The target is a nuclear transport factor 2 family protein from the Terrabacteria group.

Target sequence: MAASERRRIARESYLAFAAGGRSFFEERLGEGFSFSSPADPQLDRDGWFERCWPAAGRGQEFEFVRLLETGDEVIVTYEIRRPDGSGARNTEVLTFDDEDMFVSTEVYFGWELT

Starting nanobody, numbered sequentially along the chain: EVQLVESGGGLVQAGGSLRLSCAASGRTLSTYIMGWFRQAPGKERTFVARIKWSDGNTYYADSVKGRFTISRDNAKNTVYLQMNSLKPEDTAIYYCAARRLGDPYSPYAYWGQGTQVTVSS

Backbone model:
């Protein structure tokens, strides 16, 4: 099993998002990738690039609170901060296939940071 | 979705003041950050100020601190930008924008049409 590898890939995905590293996602999001959040309850891979990718590479900073691997999932709690002085603590559940491609992301909004 | 309409732009002499308004419609903004951006001729759009709808917390770009004040009227679903001590370098199209608070994947996705502010020397 690629347990420590999935945790590394999960961490890298947030750093790549912040850096605007689109190739990371073009390589790692599976064809059947699905994304769910309170704002966008059901997106496929193309939908994620259309709706979510525009937020990438905007100077946001991630600080990881926890990265917990269980089976084919990694549970990530992070604090994000943005150049407009705002921030949030959220949790996401990232699911991987046997080739360590992203199968899905579920986003759970937490609370805003002061 | 959210629709945003700016007003209050115009021509003003340096040292003068203008008040921009941004009326929001379509939904309650309680989970949104409302912001003002500006775009000078030939330049990229840049951040000016934002306000969290829920608690009124504000944040300003360094270039406008002390001169501009962002505020909101919860009952009218309207955001204001009071611009004082205007300088020729403040000349730009000013845009109102909104994004969801706390959503890491929500850019400023809602934009008004823009209102021109011209500051003559």
């Amino acid at each position: 099993m690629a347990a420590s590898e999935r945790r590394r890939i999960a961490r890298e995905s947030y750093l790549a998002f912040a850096a605007g590293g689109r190739s990371f996602f073009e390589e790692r999001l599976g064809e059947g990738f699905s994304f769910s959040s309170p704002a966008d309850p059901q997106l496929d891979r193309d939908g994620w690039f259309e709706r979510c990718w525009p937020a990438a590479g905007r100077g946001q900073e991630f600080e990881f609170v926890r990265l917990l691997e269980t089976g084919d999932e990694v549970i990530v709690t992070y604090e994000i901060r943005r150049p407009d002085g705002s921030g949030a603590r959220n949790t996401e559940v990232l699911t991987f296939d046997d080739e360590d491609m992203f199968v899905s992301t579920e986003v759970y909004f937490g609370w805003e940071l002061t | 979705e959210v629709q945003l309409v700016e007003s209050g732009g115009g021509l003003v002499q340096a040292g003068g003041s203008l008040r921009l308004s941004c009326a929001a419609s379509g939904r309650t903004l309680s989970t949104y950050i409302m912001g003002w951006f500006r775009q000078a001729p030939g330049k990229e759009r840049t951040f000016v100020a934002r306000i969290k709808w829920s608690d009124g917390n504000t944040y300003y770009a360094d270039s406008v601190k002390g001169r501009f004040t962002i505020s909101r009227d919860n009952a009218k679903n309207t955001v204001y930008l009071q611009m004082n001590s205007l300088k020729p370098e403040d000349t730009a199209i000013y845009y109102c924008a909104a994004r969801r608070l706390g959503d890491p994947y929500s850019p400023y996705a809602y934009w008004g049409q823009g209102t021109q502010v011209t500051v003559s020397s």

All structures here were computed, and whether a swap strengthened, weakened or maintained binding was decided by calculation, not measurement.

## Design 1

The binder received I33T in CDR1 and L101I, P104N and Y105M in CDR3. I33 had grazed target D84 and S86, L101 had rested on target E112, and P104 on target Y78 and F109. Y105 had lain among target F17, F35, C52 and V107, hydrogen-bonding to E92.

The calculation strongly disfavored the set, and it was dropped. No reliable binding geometry emerged, so no single swap could be blamed.

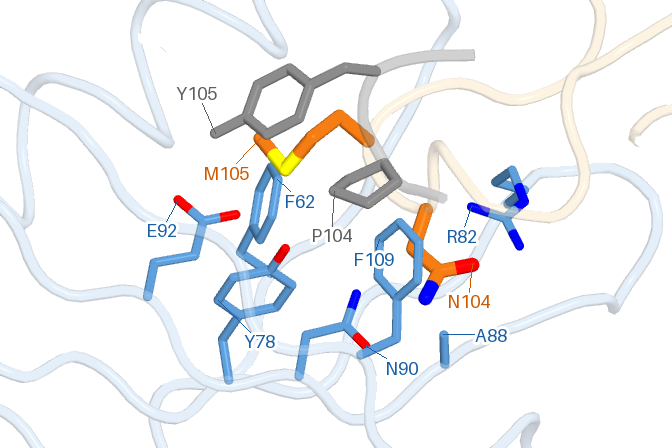
Y105M and P104N near target Y78, R82, E92 and F109, with old side chains gray, new ones orange and target residues blue. Only one of the repeated predictions is pictured each time, with dashes for its possible hydrogen bonds; the description keeps to bonds found in a majority of the models.

## Design 2

Y59W in CDR2 was paired with P107F in CDR3. The tyrosine had lain against target D84 and G85, the proline against target P54 and A55.

The modelled interaction got stronger, making this the best design so far. W59 kept the same partners, while F107 met target A55 and R58. Larger rings may have covered more surface, although their contributions were not separated.

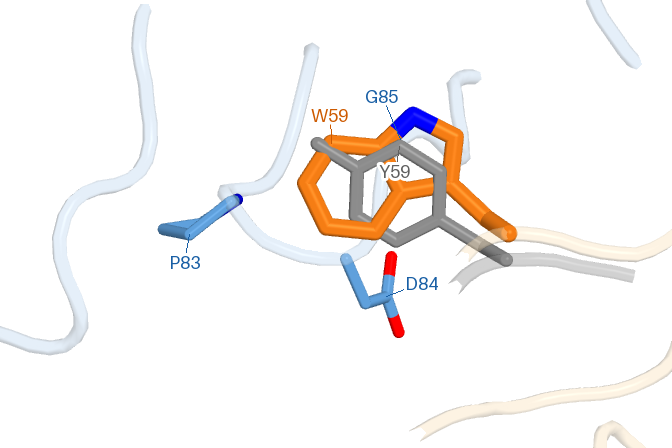
Y59W beside target P83, D84 and G85.

## Design 3

R99Q and G102L both altered CDR3. R99 had formed a salt bridge with target D84 and a hydrogen bond with S86, but sat near the like-charged target R82. G102 had offered only a backbone hydrogen bond to target N90.

The predicted effect was positive, and both were carried forward. L102 kept that bond and added contacts with target F109, W111 and E112. Q99 made little contact, while binder R50 now formed a salt bridge with target D84. Added hydrophobic burial, reduced charge repulsion or both could explain the gain.

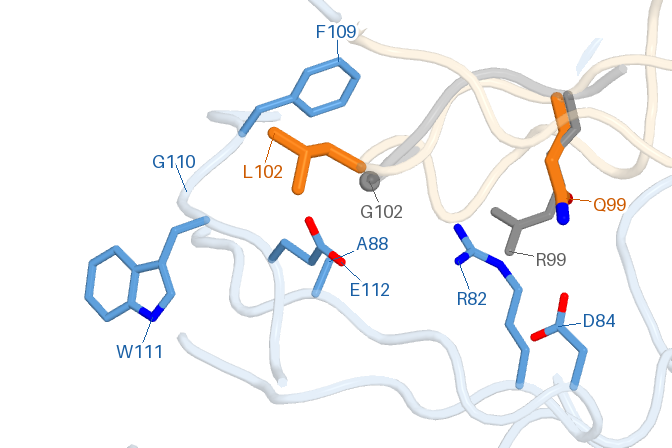
G102L and R99Q with target R82, D84, F109, W111 and E112.

## Design 4

L101T replaced a CDR3 leucine that leaned on target E112 and hydrogen-bonded through its backbone to target R82.

Predicted binding was essentially unchanged, and leucine stayed. Threonine preserved both contacts, suggesting that a large hydrophobic side chain was unnecessary here.

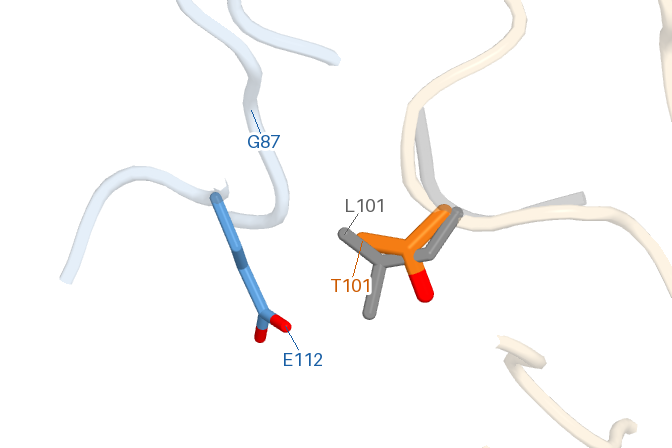
L101T next to target G87 and E112.

## Design 5

K52R changed the CDR2 lysine that formed a salt bridge with target E112. F107P removed the ring lying against target A55 and R58.

The pair was predicted to be very damaging and was discarded. R52 retained the salt bridge, but P107 touched only target A55. The lost aromatic coverage was a plausible cause, though arginine could also have contributed.

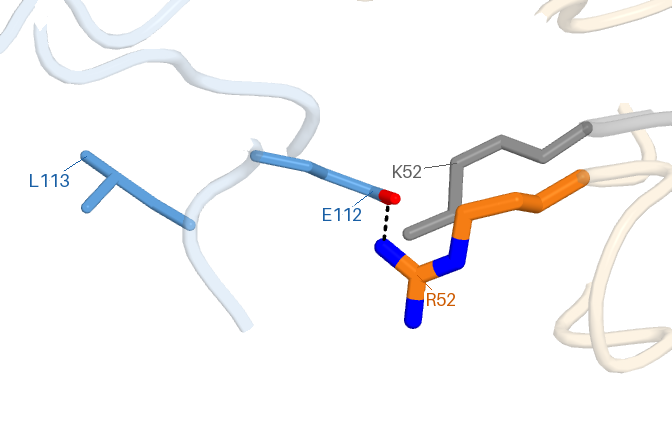
K52R with target E112 and L113.

## Design 6

D55V removed a CDR2 negative charge near the likewise negative target E112. L102I reshaped the side chain touching target F109, W111 and E112.

The modelled interaction became much weaker, so neither was kept. V55 made no lasting contact, and I102 traded target E112 for A88. Branching nearer the backbone may have fitted poorly at 102, or D55 may have supported its own loop.

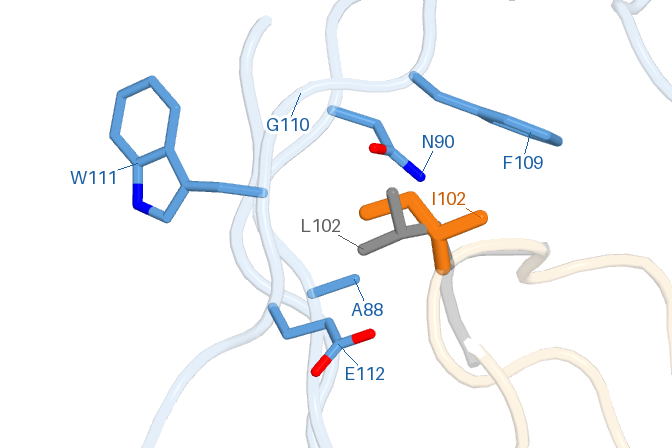
L102I among target A88, N90, F109, W111 and E112.

## Design 7

This design combined I33L, K52R, W59Y and Q99I. I33 and Q99 had only brushed the target around R82 and D84, K52 had paired with target E112, and W59 had rested on target D84.

The predicted effect was strongly negative, and the best design so far stood. I99 settled against target R82 and Y59 reached G85, but binder R50 lost its salt bridge to target D84. Several new contacts appeared, so the interface did not clearly explain the decline.

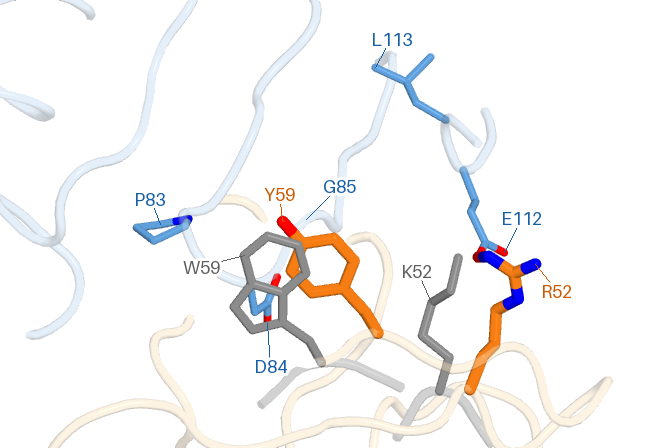
W59Y and K52R with target P83, D84, G85, E112 and L113.

## Design 8

T31I and M34I, at CDR1 positions with no lasting target contact, accompanied W59Y and R100E. W59 had touched target D84, while R100 in CDR3 had skimmed target A39, R82 and F109.

The calculation favored this combination, and all four swaps were adopted. Y59 added a hydrogen bond to the backbone of target P83, which may have helped. The other three gained no contacts, leaving the source of the benefit uncertain.

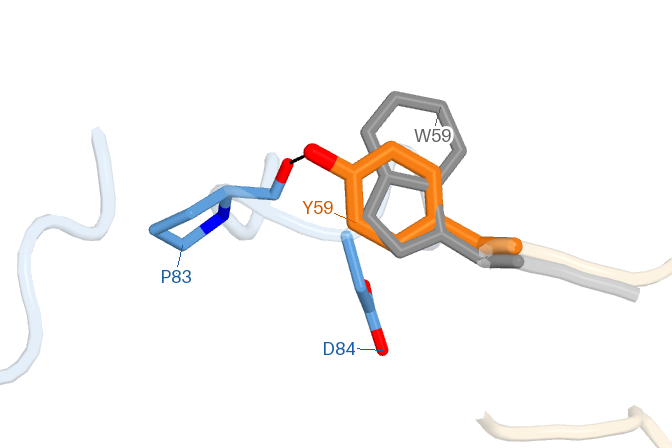
W59Y beside target P83 and D84.

## Design 9

E100R and F107P restored two starting residues. E100 had been marginal to the interface, whereas F107 had lain against target A55 and R58.

Predicted binding weakened sharply, and both were rejected. R100 touched target A39, and P107 met target P54 and A55 but not R58. As in design 5, losing the phenylalanine accompanied a large decline, suggesting that its ring mattered.

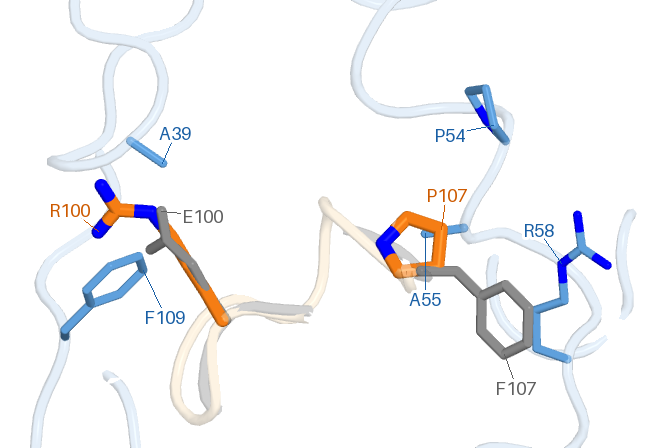
F107P and E100R with target A39, P54, A55, R58 and F109.

## Design 10

I33A shortened a CDR1 side chain that lightly touched target R82, D84 and S86.

The swap was predicted to be advantageous and joined the best design so far. A33 itself made no steady contact, but binder F47, Y59 and L102 gained contacts with target D84, G85 and G110, respectively. Less bulk may have let these residues settle closer, even though binder R50 lost its salt bridge and S54 a hydrogen bond.

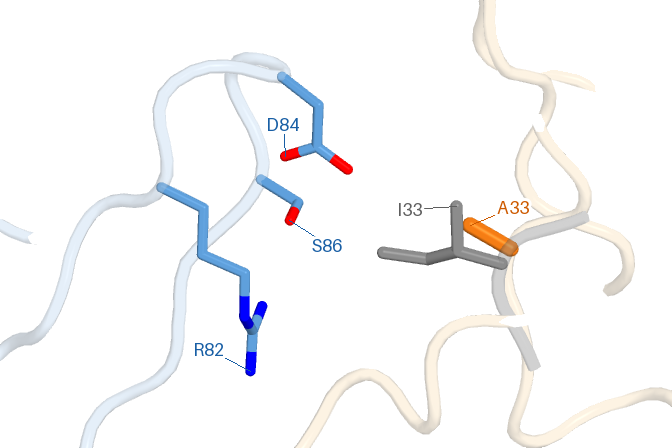
I33A near target R82, D84 and S86.

## Design 11

R50Y and E100W introduced two aromatic rings. R50 in CDR2 had lain against target D84 and hydrogen-bonded to its backbone; E100 had only grazed target A39, R82 and F109.

The pair was heavily disfavored by the calculation and set aside. The binder could not be placed with confidence, so crowding by either ring remained only a guess.

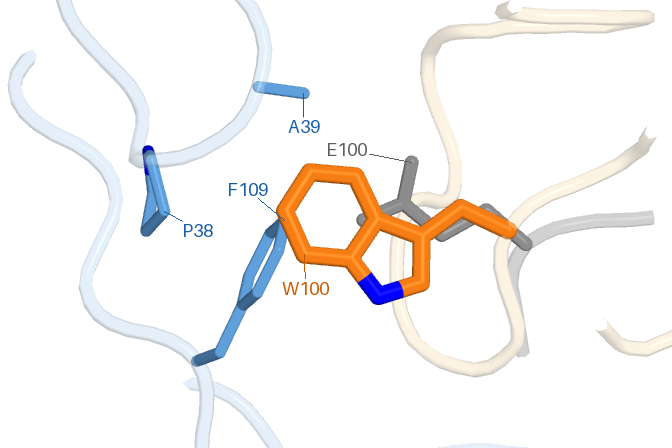
E100W with target P38, A39 and F109.

## Design 12

R50Y, Y59F, Y105H and F107Y were made together. R50 and Y59 had both contacted target D84. Y105 had occupied its largely hydrophobic pocket, bonded to target E92, and F107 had spanned target A55, R58, R82 and P83.

The modelled interaction was far weaker, and none survived. Y50 lacked the backbone hydrogen bond, F59 lost target G85, H105 lost target E92 and V107, and Y107 lost target R82 and P83. Any of these losses could have contributed.

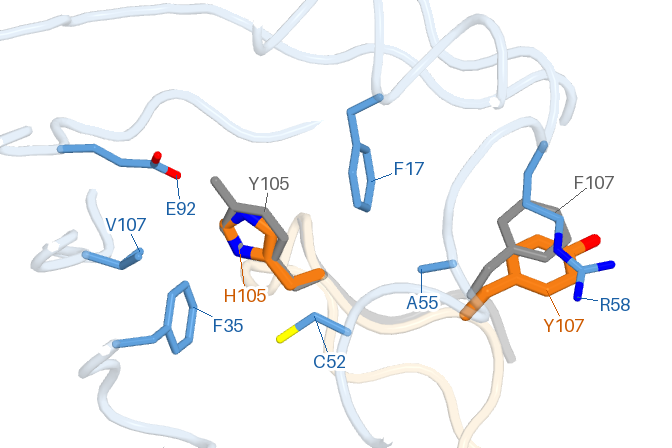
Y105H and F107Y with target F17, F35, C52, A55, R58 and E92.

## Design 13

L102M and Y105K changed two well-connected CDR3 residues. L102 had covered target F109 through E112, while Y105 had combined hydrophobic contacts with its hydrogen bond to target E92.

The pair was predicted to be tolerated, without a clear gain, and was not adopted. M102 kept leucine's contacts and added target A88. K105 lost target F17 and V107 but formed a salt bridge with E92, which may have compensated for the missing ring.

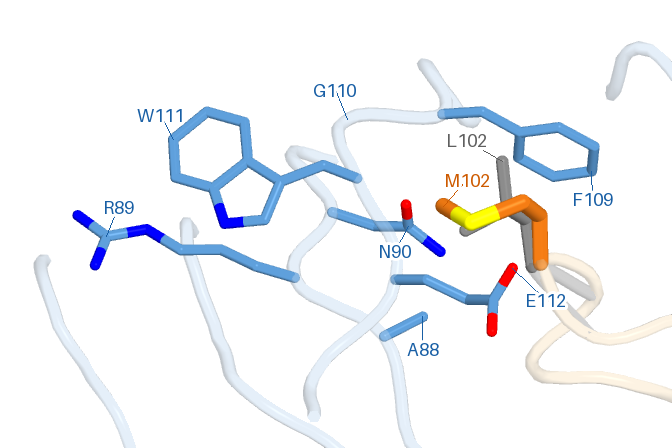
L102M among target A88, N90, F109, W111 and E112.

## Design 14

E100R alone reversed the charge of a residue that skimmed target A39, R82 and F109.

The predicted effect was neutral, and glutamate remained. R100 touched only target A39, so charge apparently mattered little here. This pointed to F107P as the main liability in design 9.

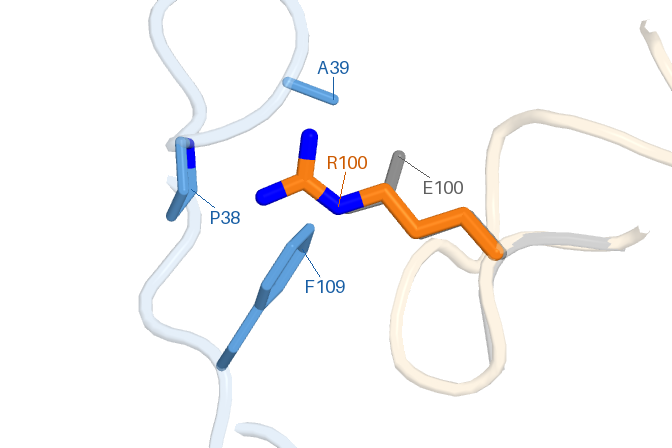
E100R near target P38, A39 and F109.

## Design 15

K52W replaced the lysine bonded to target E112 and the backbone of L113. P104Y replaced the proline resting on target Y78.

Together they were predicted to be severely damaging and were abandoned. No dependable arrangement of the complex was found. Tryptophan could not form the salt bridge, and tyrosine may have disturbed a turn shaped by proline, but neither was tested alone.

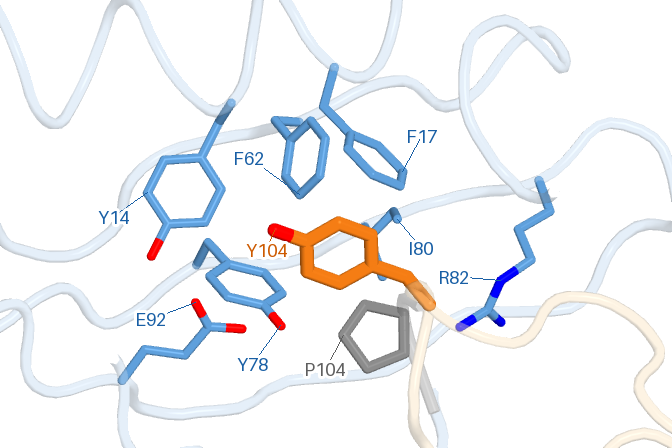
P104Y with target Y14, F17, Y78, I80, R82 and E92.

## Design 16

R50Q substituted a shorter, neutral residue for the arginine that lay against target D84 and hydrogen-bonded to its backbone.

The calculation strongly disfavored it, so arginine was retained. Q50 still hydrogen-bonded to target D84, but binder F47, Y59 and Q99 lost contacts with target D84, G85 and R82, respectively. Arginine's reach and charge probably helped hold this target loop against the binder.

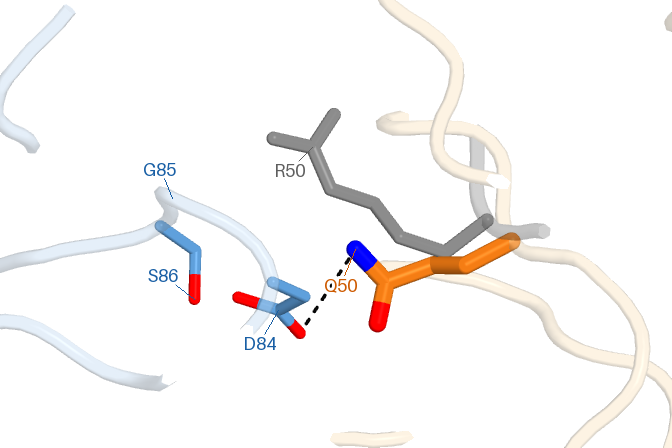
R50Q beside target D84, G85 and S86.

## What the predictions favor

Design 10 was the best overall, with a confidently modelled interface and far stronger predicted binding than the start. It carried T31I, I33A, M34I, R99Q, R100E, G102L and P107F, with position 59 back to tyrosine.

Final sequence: EVQLVESGGGLVQAGGSLRLSCAASGRTLSIYAIGWFRQAPGKERTFVARIKWSDGNTYYADSVKGRFTISRDNAKNTVYLQMNSLKPEDTAIYYCAAQELLDPYSFYAYWGQGTQVTVSS

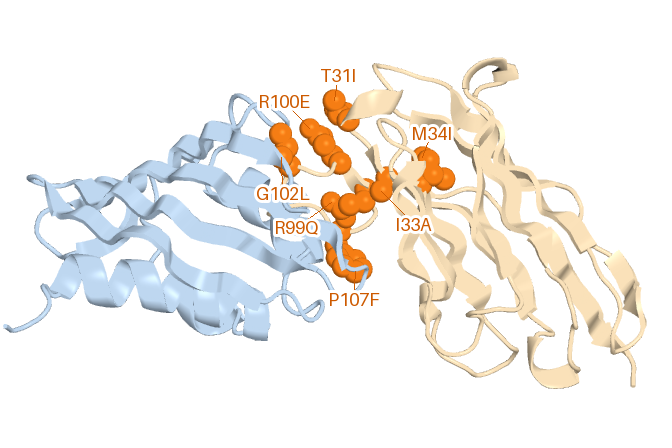
The final complex, with the target pale blue, the binder pale orange and side chains that differ from the start shown as orange spheres.

The predictions favor a binder that holds the target's R82–G85 stretch with R50, supported by F47, Y59 and Y108, and has a small residue at 33. In CDR3, they favor leucine or methionine at 102 against target F109–E112 and phenylalanine at 107 over target A55 and R58. Position 105 appears to need a long side chain that reaches target E92, either tyrosine or, alongside M102, lysine. Binder K52 opposite target E112 and P104 on target Y78 are best retained, although they were only changed in combinations. Positions 100 and 101 allow some variation. The clearest things to avoid are replacing R50 and returning 107 to proline.